The target was a Polymerase beta nucleotidyltransferase domain-containing protein from the TACK group, and the binder was a 65-residue minibinder. Every structure and every outcome below came from computation, expressing a prediction model's opinion of the interface and not a laboratory measurement.

Target sequence: MMNPDKQFYLRELSRDLKIPYSMLYKEEKTLVSLGILSEEKRGNVTFVYVNKKVPYFPELKSLITKTVGLGDVVKTALLGLKGIRFALIFGSFARGEESVSSDVDLLIIGNLDEEKILKAVSQAEVEVAREINYILWSEQEFKKRIRSRNHLLVEIASNPITMLIGEGDDFRRATKL

Starting design: NRYILYLEDLLETLKESFRRLAEIYKRSGHKKIVATRMGQVARRIIIASAQLQIERAEEAAARNQ

Predicted structure:
Amino acid sequence: MMNPDKQFYLRELSRDLKIPYSMLYKEEKTLVSLGILSEEKRGNVTFVYVNKKVPYFPELKSLITKTVGLGDVVKTALLGLKGIRFALIFGSFARGEESVSSDVDLLIIGNLDEEKILKAVSQAEVEVAREINYILWSEQEFKKRIRSRNHLLVEIASNPITMLIGEGDDFRRATKL
Amino acid sequence: NRYILYLEDLLETLKESFRRLAEIYKRSGHKKIVATRMGQVARRIIIASAQLQIERAEEAAARNQ
Repeated sequence: MMNPDKQFYLRELSRDLKIPYSMLYKEEKTLVSLGILSEEKRGNVTFVYVNKKVPYFPELKSLITKTVGLGDVVKTALLGLKGIRFALIFGSFARGEESVSSDVDLLIIGNLDEEKILKAVSQAEVEVAREINYILWSEQEFKKRIRSRNHLLVEIASNPITMLIGEGDDFRRATKL
Repeated sequence: NRYILYLEDLLETLKESFRRLAEIYKRSGHKKIVATRMGQVARRIIIASAQLQIERAEEAAARNQ
């Protein structure tokens, strides 16, 4: 469990660097071990800050600014699969709030072999150099979540989305109930 | 609180995904690509759970003011 003082500084870093807090929280130990982040204890408080002295800092900063073509890469990875009714990007990428380290949030609705999906998504992750967090719902599971007004689905449908497979109007109409 | 409800439903979906992946892992002969995906989902579960705890604590504190 992460120290509350660290959580406070990671939230400040997320804000300042425009990197998702969840990425910093998830990778904090790794980033410290790589020398990208530094920890400094002053009394009972632990400070976390970016180590700008790493020789690859300019390269890291350059990666933060790149976002082009991601939707087309993910769409292309999925086009060989059959049984997908909708595939869409939501969250920070769909809202244009992404940073260089942002995970891609992907919703896939359809009836198909999940092993094929995880293979296609894993290949896309290599090409876009980002984690792609997919949610897979069968058409039956999708219908159930529409009827129950599932809060994850309501949030996705109520905010900007990027359609990869299927029509946005069809998706929005299906979720209106 | 809508964000708390969102996190709860997100956690439910992530846990179901982990269970499906665990079953695929067994049937596929313990393929590394499946284990890697399970690890990614597990990390998301941990992060969402921690955020939910924070949000519940903050909501409780706000009610007492």

In the starting model, two binder helices lay against the target. On the first, Leu5, Tyr6 and Thr13 met a patch around the target's Ile135, His151, Leu152 and Glu155, while Asp9 hydrogen-bonded to both the side chain and the backbone of His151. Further along, Arg20 formed a salt bridge with the target's Glu114. On the second helix, Ile33 and Val34 covered Leu118, Arg37 reached Ser122, Glu125, Tyr134 and the backbone of Ile132, and Arg43 and Arg44 paired with Glu131 and Asp105. The target surface was thus largely acidic, with greasy patches between the charges.

The first variant carried F18Y + R37Q + A50V, and it was predicted to outperform the parent by a wide margin as a binder of the target. Phe18 had made no steady contact, whereas Tyr18 lay against the target's Ile19. Gln37 gave up the salt bridge with Glu125 and the hydrogen bonds of Arg37, keeping Tyr134 and adding Leu118. Val50 reached Pro4, Tyr9, Val48 and Val50 of the target, where Ala50 had touched nothing. The pose also shifted, bringing binder Lys15 and Arg19 to the target's Asp16. The added nonpolar contact may have helped, but the three substitutions were not separated. All three were carried forward into the new parent.

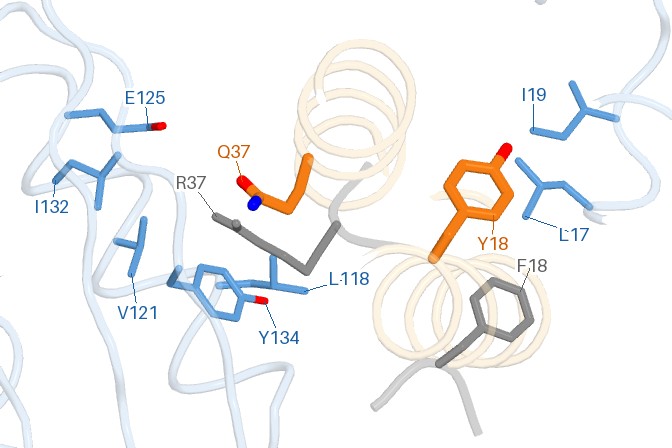
Close-up of R37Q and F18Y, with the old side chains in gray, the new ones in orange and target residues including Leu17, Ile19, Leu118, Glu125 and Tyr134 in blue. Only one of the repeated predictions is pictured each time, with dashes for its possible hydrogen bonds; some don't hold up in repeat predictions, and the text doesn't count them.

The next variant combined L5I + D9S + Q40R, and the modelled effect on binding was to weaken it greatly. Ile5 still rested on the target's His151, and Arg40 turned a hydrogen bond with Glu125 into a salt bridge. Ser9 bonded to Asn150 and to the backbone of Leu152, but no longer to His151. Contacts from Leu10 to Leu152 and from Leu21 to Leu118 also disappeared. Uncharged Ser was probably a poorer partner for His151 than Asp, although the bundle leaves this unproven. The parent was retained.

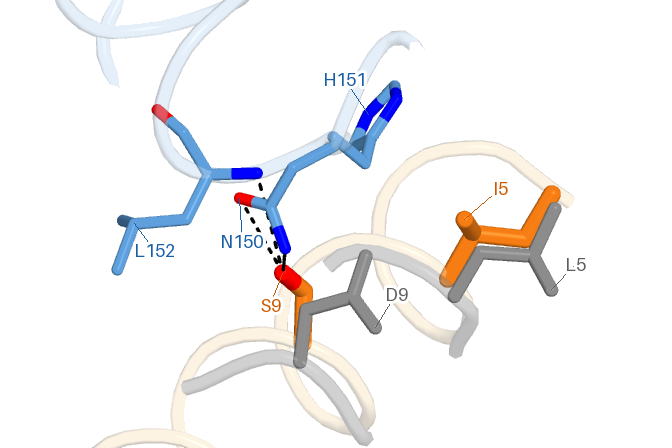
Close-up of D9S and L5I beside the target's Asn150, His151 and Leu152.

With Y6M + R44H + S49A in place, the binder was expected to hold the target far more loosely than the parent did. Met6 still covered the target's His151, Leu152 and Glu155, and His44 gained hydrogen bonds to Asp103 and Asn133. Ala49 kept only marginal contact with Tyr9 and Leu13. Elsewhere, Asp9 lost its bond to the His151 side chain, and Lys15 and Arg19 lost their salt bridges with Asp16. The loss of those polar links may have outweighed the new ones at position 44. The parent stayed unchanged.

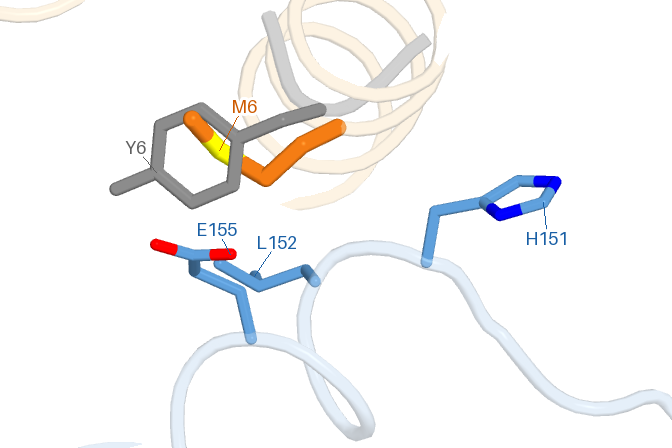
Close-up of Y6M beside the target's His151, Leu152 and Glu155.

The variant D9L + Q37W + Q53V was a much weaker predicted hit than the parent. In the parent, Asp9 bonded to His151, Gln37 lay on Leu118 and Tyr134, and Gln53 rested on Pro4 of the target. The model found no dependable placement for the variant, so its new contacts could not be read. Leu cannot make the hydrogen bonds of Asp9, which is one plausible contribution among three. None of these substitutions was kept.

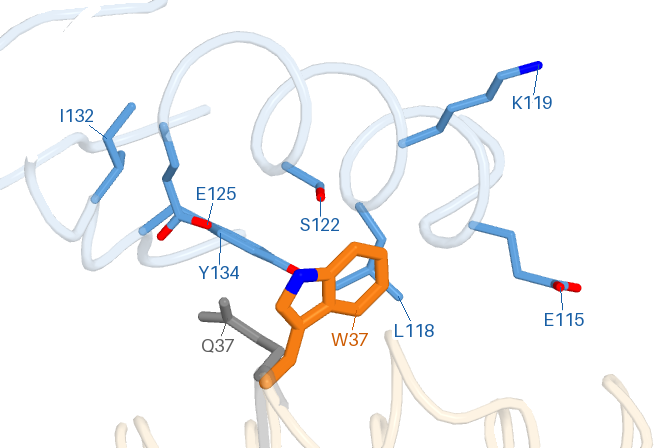
Close-up of Q37W, with the variant laid onto the earlier design's pose, near the target's Leu118, Glu125, Ile132 and Tyr134.

As a variant of the parent, K15Q + Y18K + Q40K was predicted to be a stronger binder of the target, by a plain margin. Gln15 and Lys18 made no steady contact, so the earlier touches on Asp16, Leu17 and Ile19 were given up. Lys40, in contrast, formed a salt bridge with the target's Glu125, stayed against Glu131 and hydrogen-bonded to the backbone of Ile132. The pose shifted again: Ser28 now bonded to Glu115 and His30 met Lys119, while Lys31 lost its salt bridge with Glu115. A positive charge between two Glu residues probably suited this site, though Q40K was not tested alone. All three substitutions entered the new parent.

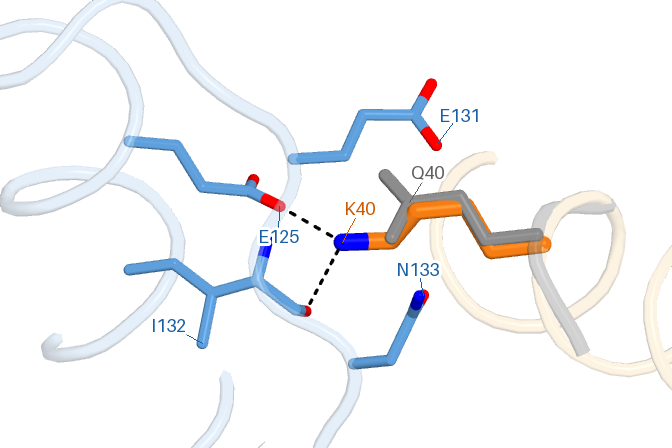
Close-up of Q40K beside the target's Glu125, Glu131, Ile132 and Asn133.

For L5V + E16S + L21Y, predicted binding deteriorated sharply relative to the parent. Val5 kept its place on the target's His151, and Tyr21 added contacts with Glu114 and Tyr134 to the existing one with Leu118. Ser16 touched nothing steadily, whereas Glu16 had formed a salt bridge with Arg145 despite sitting near the like-charged Glu141. Ser28 and His30 also lost their contacts. Ser is too short and uncharged to replace that salt bridge, which may account for part of the decline. The parent was unchanged.

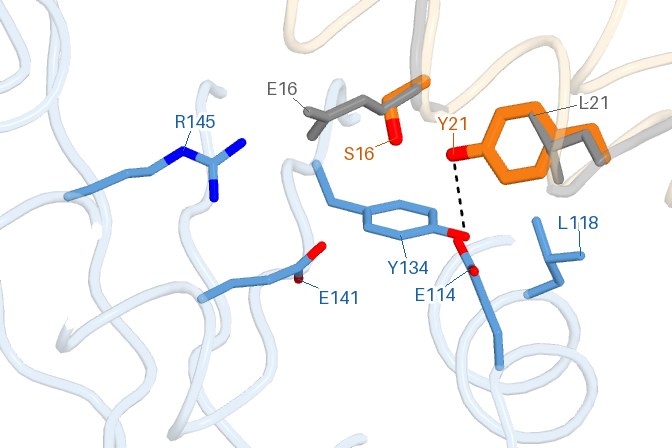
Close-up of L21Y and E16S beside the target's Glu114, Leu118, Tyr134, Glu141 and Arg145.

The variant Y6E + E12A + K40E was computed to be far outperformed by the parent. Glu6 lost the contact with the target's Leu152 and came close to Glu155, which has the same charge. Glu40 likewise faced Glu125 and Glu131, where Lys40 had made a salt bridge. Ala12 gave up only a marginal touch on Asn150. Repulsion between acidic side chains at both sites is the likeliest reason, without showing which mattered more. The substitutions were dropped.

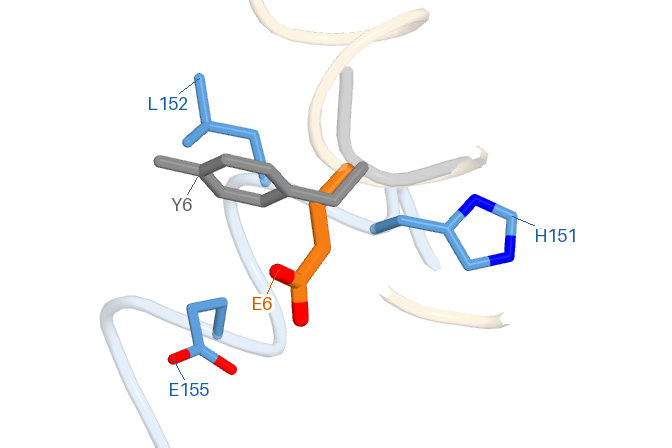
Close-up of Y6E beside the target's His151, Leu152 and Glu155.

The modelled effect of E16H + V34P + R44S was to weaken binding severely. The parent had Glu16 paired with the target's Arg145, Val34 just grazing Leu118 and Arg44 lying on Asn133. No reliable arrangement emerged for the variant. Pro is generally disruptive inside a helix, and position 34 was helical, so V34P may have contributed beyond its small contact. The parent was kept.

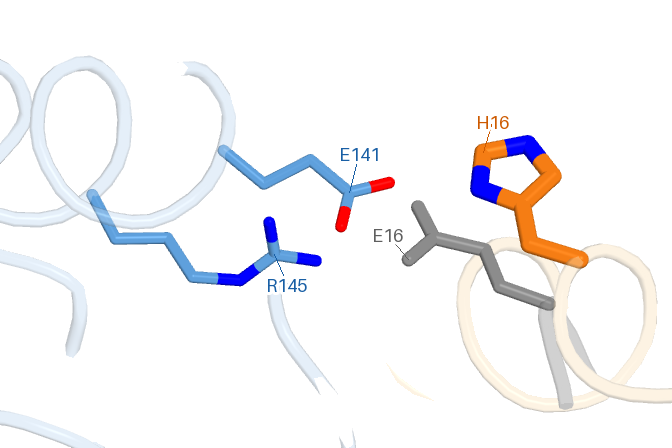
Close-up of E16H, with the variant laid onto the earlier design's pose, beside the target's Glu141 and Arg145.

After D9M + S28K + R44N, the binder was predicted to grip the target much less tightly than the parent. Asp9 had bonded to the side chain and backbone of the target's His151, Ser28 to Glu115, and Arg44 had covered Asn133. The variant's position on the target was too uncertain to show what replaced these. Met is nonpolar and could not reproduce the bonds of Asp9, a possible but unisolated cause. The parent was retained.

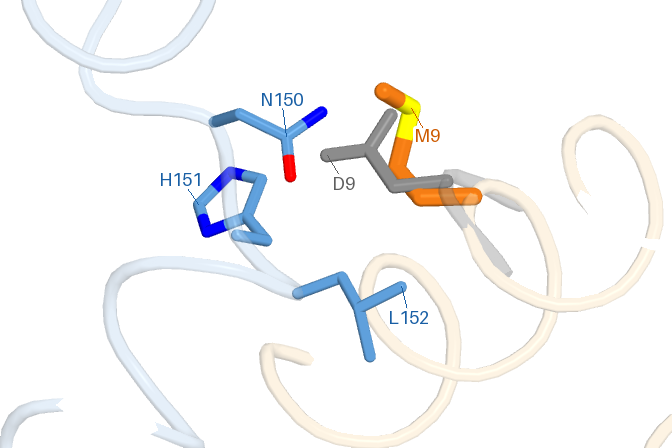
Close-up of D9M beside the target's Asn150, His151 and Leu152.

The variant L5N + Y6I + E16Y was a weaker predicted hit than the parent, by a plain margin. Asn5 still met the target's His151, and Ile6 still covered His151, Leu152 and Glu155. Tyr16 bonded to Glu141 but lost the salt bridge with Arg145. Thr13 also left Leu152, and Lys40 left Glu131. Exchanging a charged pair for a neutral contact may have cost affinity in the model. Nothing was carried forward.

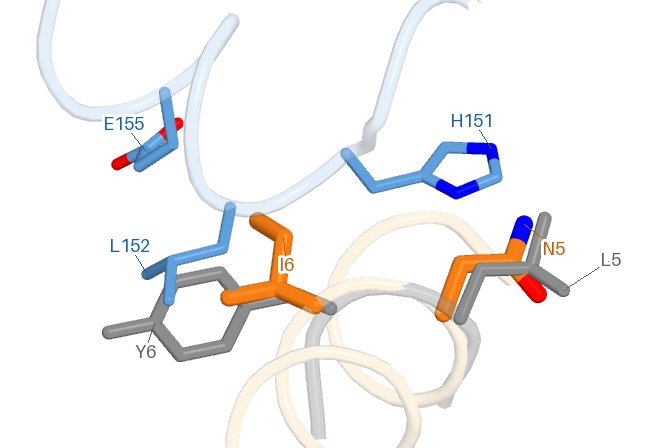
Close-up of Y6I and L5N beside the target's His151, Leu152 and Glu155.

As a variant of the parent, E16M + R20Y + S28R was predicted to be a far weaker binder of the target. Glu16 and Arg20 had held salt bridges with the target's Arg145 and Glu114, and Ser28 a hydrogen bond with Glu115. The model could not place the variant with confidence. Met and Tyr are uncharged, so both salt bridges became impossible, which probably hurt. The parent remained in use.

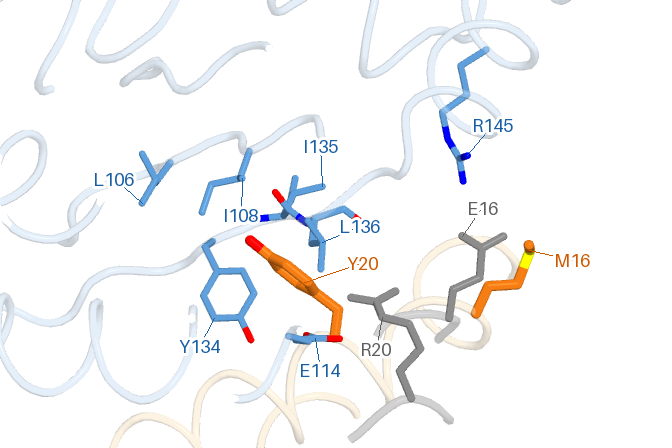
Close-up of E16M and R20Y, with the variant laid onto the earlier design's pose, near the target's Glu114, Tyr134, Ile135 and Arg145.

For I24K + S28A + Q37N, predicted binding again fell far below the parent's. Ile24 had rested on the target's Glu114, Ser28 had bonded to Glu115, and Gln37 had spanned Leu118 and Tyr134. The variant's pose was unresolved. Ala28 could not keep its hydrogen bond, and Asn37 was shorter than Gln, but the contacts do not show which change was decisive. The parent was unchanged.

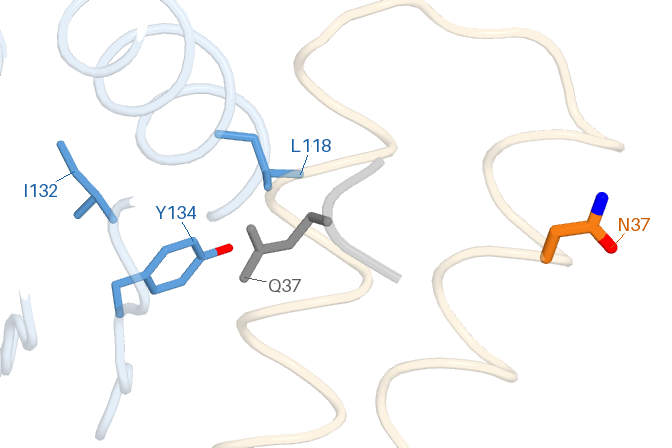
Close-up of Q37N, with the variant laid onto the earlier design's pose, beside the target's Leu118, Ile132 and Tyr134.

The variant D9E + L10I + R44E was predicted to be outperformed by the parent by a wide margin. Glu9 bonded to the backbone of the target's His151 and Leu152 but lost the His151 side chain. Ile10 stayed on Leu152. Glu44 kept Asn133 but came near the like-charged Asp103. The pose shifted, and Thr13 lost Leu152. The reversed charge at position 44 was probably unfavorable, though its share was not isolated. The parent was kept.

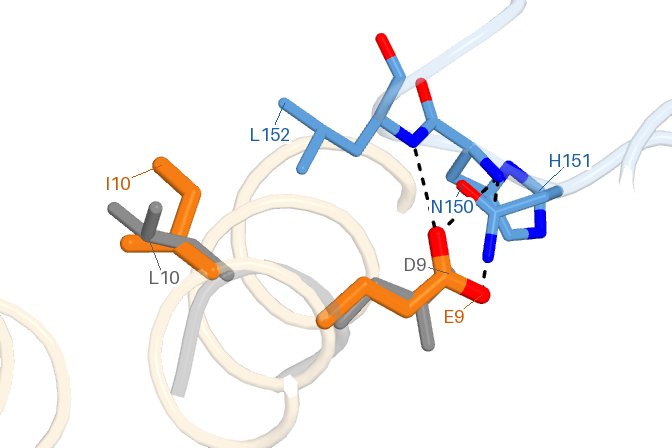
Close-up of D9E and L10I, with the old binder laid onto the new pose, beside the target's Asn150, His151 and Leu152.

The modelled effect of I33M + R43Q + R44N was a large loss of binding. Ile33 had covered the target's Leu118, Arg43 had formed a salt bridge with Glu131, and Arg44 had lain on Asn133. The variant had no trustworthy pose. Gln cannot form a salt bridge with Glu131, a likely but untested contribution. The substitutions were not kept.

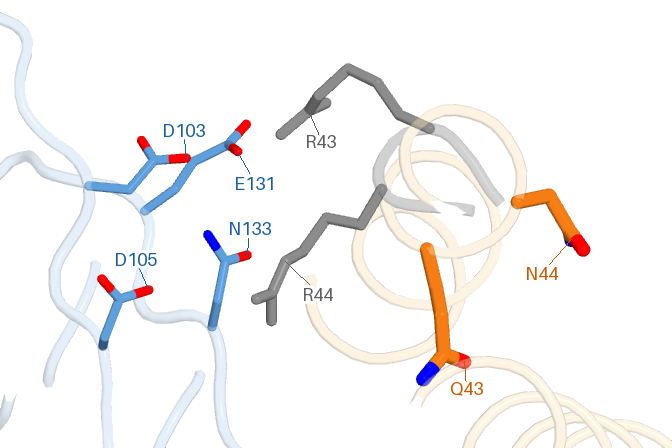
Close-up of R44N and R43Q, with the variant laid onto the earlier design's pose, beside the target's Asp103, Asp105, Glu131 and Asn133.

With H30N + Q37R + K40Q, the binder was expected to hold the target about as tightly as the parent did. Asn30 lost the contact with the target's Lys119. Arg37 regained a salt bridge with Glu125 and a hydrogen bond to the backbone of Ile132, while Gln40 kept only a hydrogen bond with Glu125 and its contact with Glu131. The positive charge facing Glu125 had in effect moved from position 40 to 37, which may explain the near balance. Without a gain, the parent was retained.

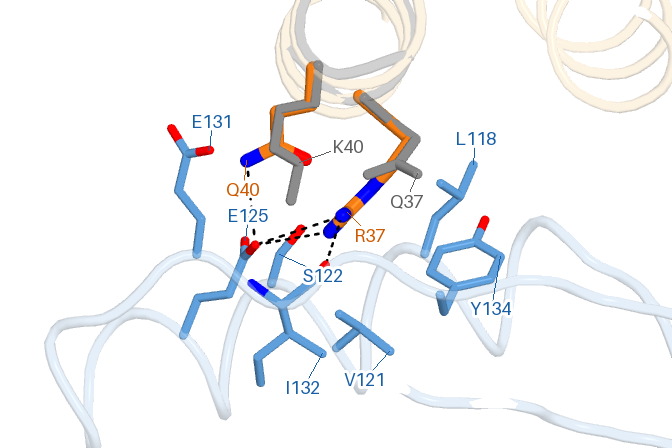
Close-up of Q37R and K40Q beside the target's Leu118, Ser122, Glu125, Glu131, Ile132 and Tyr134.

The variant L10Y + R20K + Q37N was a far weaker predicted hit than the parent. Leu10 had rested on the target's Leu152, Arg20 had paired with Glu114, and Gln37 had covered Leu118 and Tyr134. No firm pose was obtained. Lys20 retained the positive charge, so loss of charge does not explain the result; the bulk of Tyr10 or the shorter Asn37 may have mattered. The parent stood.

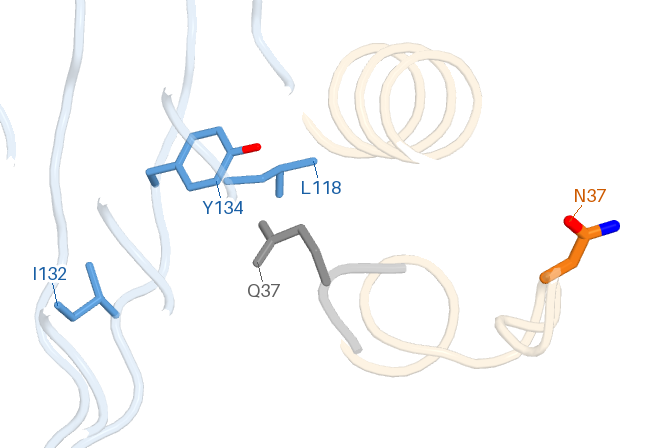
Close-up of Q37N, with the variant laid onto the earlier design's pose, beside the target's Leu118, Ile132 and Tyr134.

The overall best was therefore the design that included K15Q, Y18K and Q40K on top of R37Q and A50V. It was predicted to bind far better than the starting design, with a confidently modelled interface.

Final design: NRYILYLEDLLETLQESKRRLAEIYKRSGHKKIVATQMGKVARRIIIASVQLQIERAEEAAARNQ

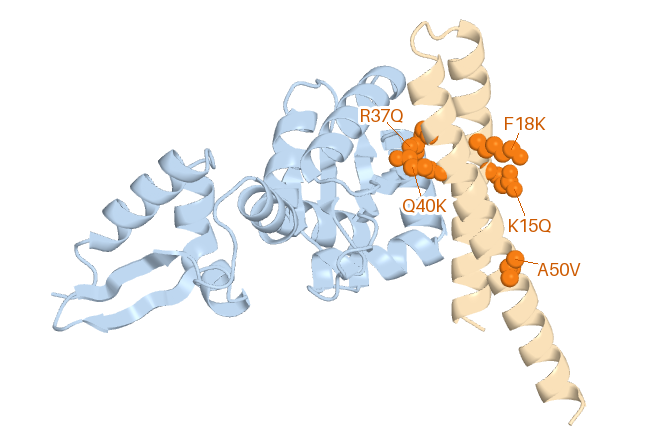
The whole final complex, with the target in pale blue, the binder in pale orange and the side chains that differ from the start as orange spheres.

The predictions favored a binder that answers this target's charges while covering its small nonpolar patches. Near Glu114, Glu125 and Glu131, they favored positive side chains: Arg20, Lys40 and Arg43 in the final design. Position 40 also tolerated Gln when Arg occupied position 37, but Glu there belonged to a much weaker variant. Glu16 served the opposite need, pairing with Arg145, and all four replacements tried there came in weaker variants.

Asp9 appeared valuable for its bonds to His151; Ser, Leu, Met and Glu each accompanied a large predicted loss. Around His151 and Leu152, the best design kept Leu5, Tyr6 and Leu10, and around Leu118 it kept Leu21 and Ile33. Retaining these contacts was not sufficient, since several weaker variants did so. At position 37, Gln and Arg both appeared in competitive designs, whereas Asn and Trp appeared only in much weaker ones. Arg44 also seemed best left alone, as His, Ser, Asn and Glu all came with large losses.

The changes to avoid were acidic residues facing the target's Glu and Asp side chains, neutral replacements for salt-bridging residues, and Pro within the helix. Because every variant combined three substitutions, these remain leanings for each position, not isolated effects.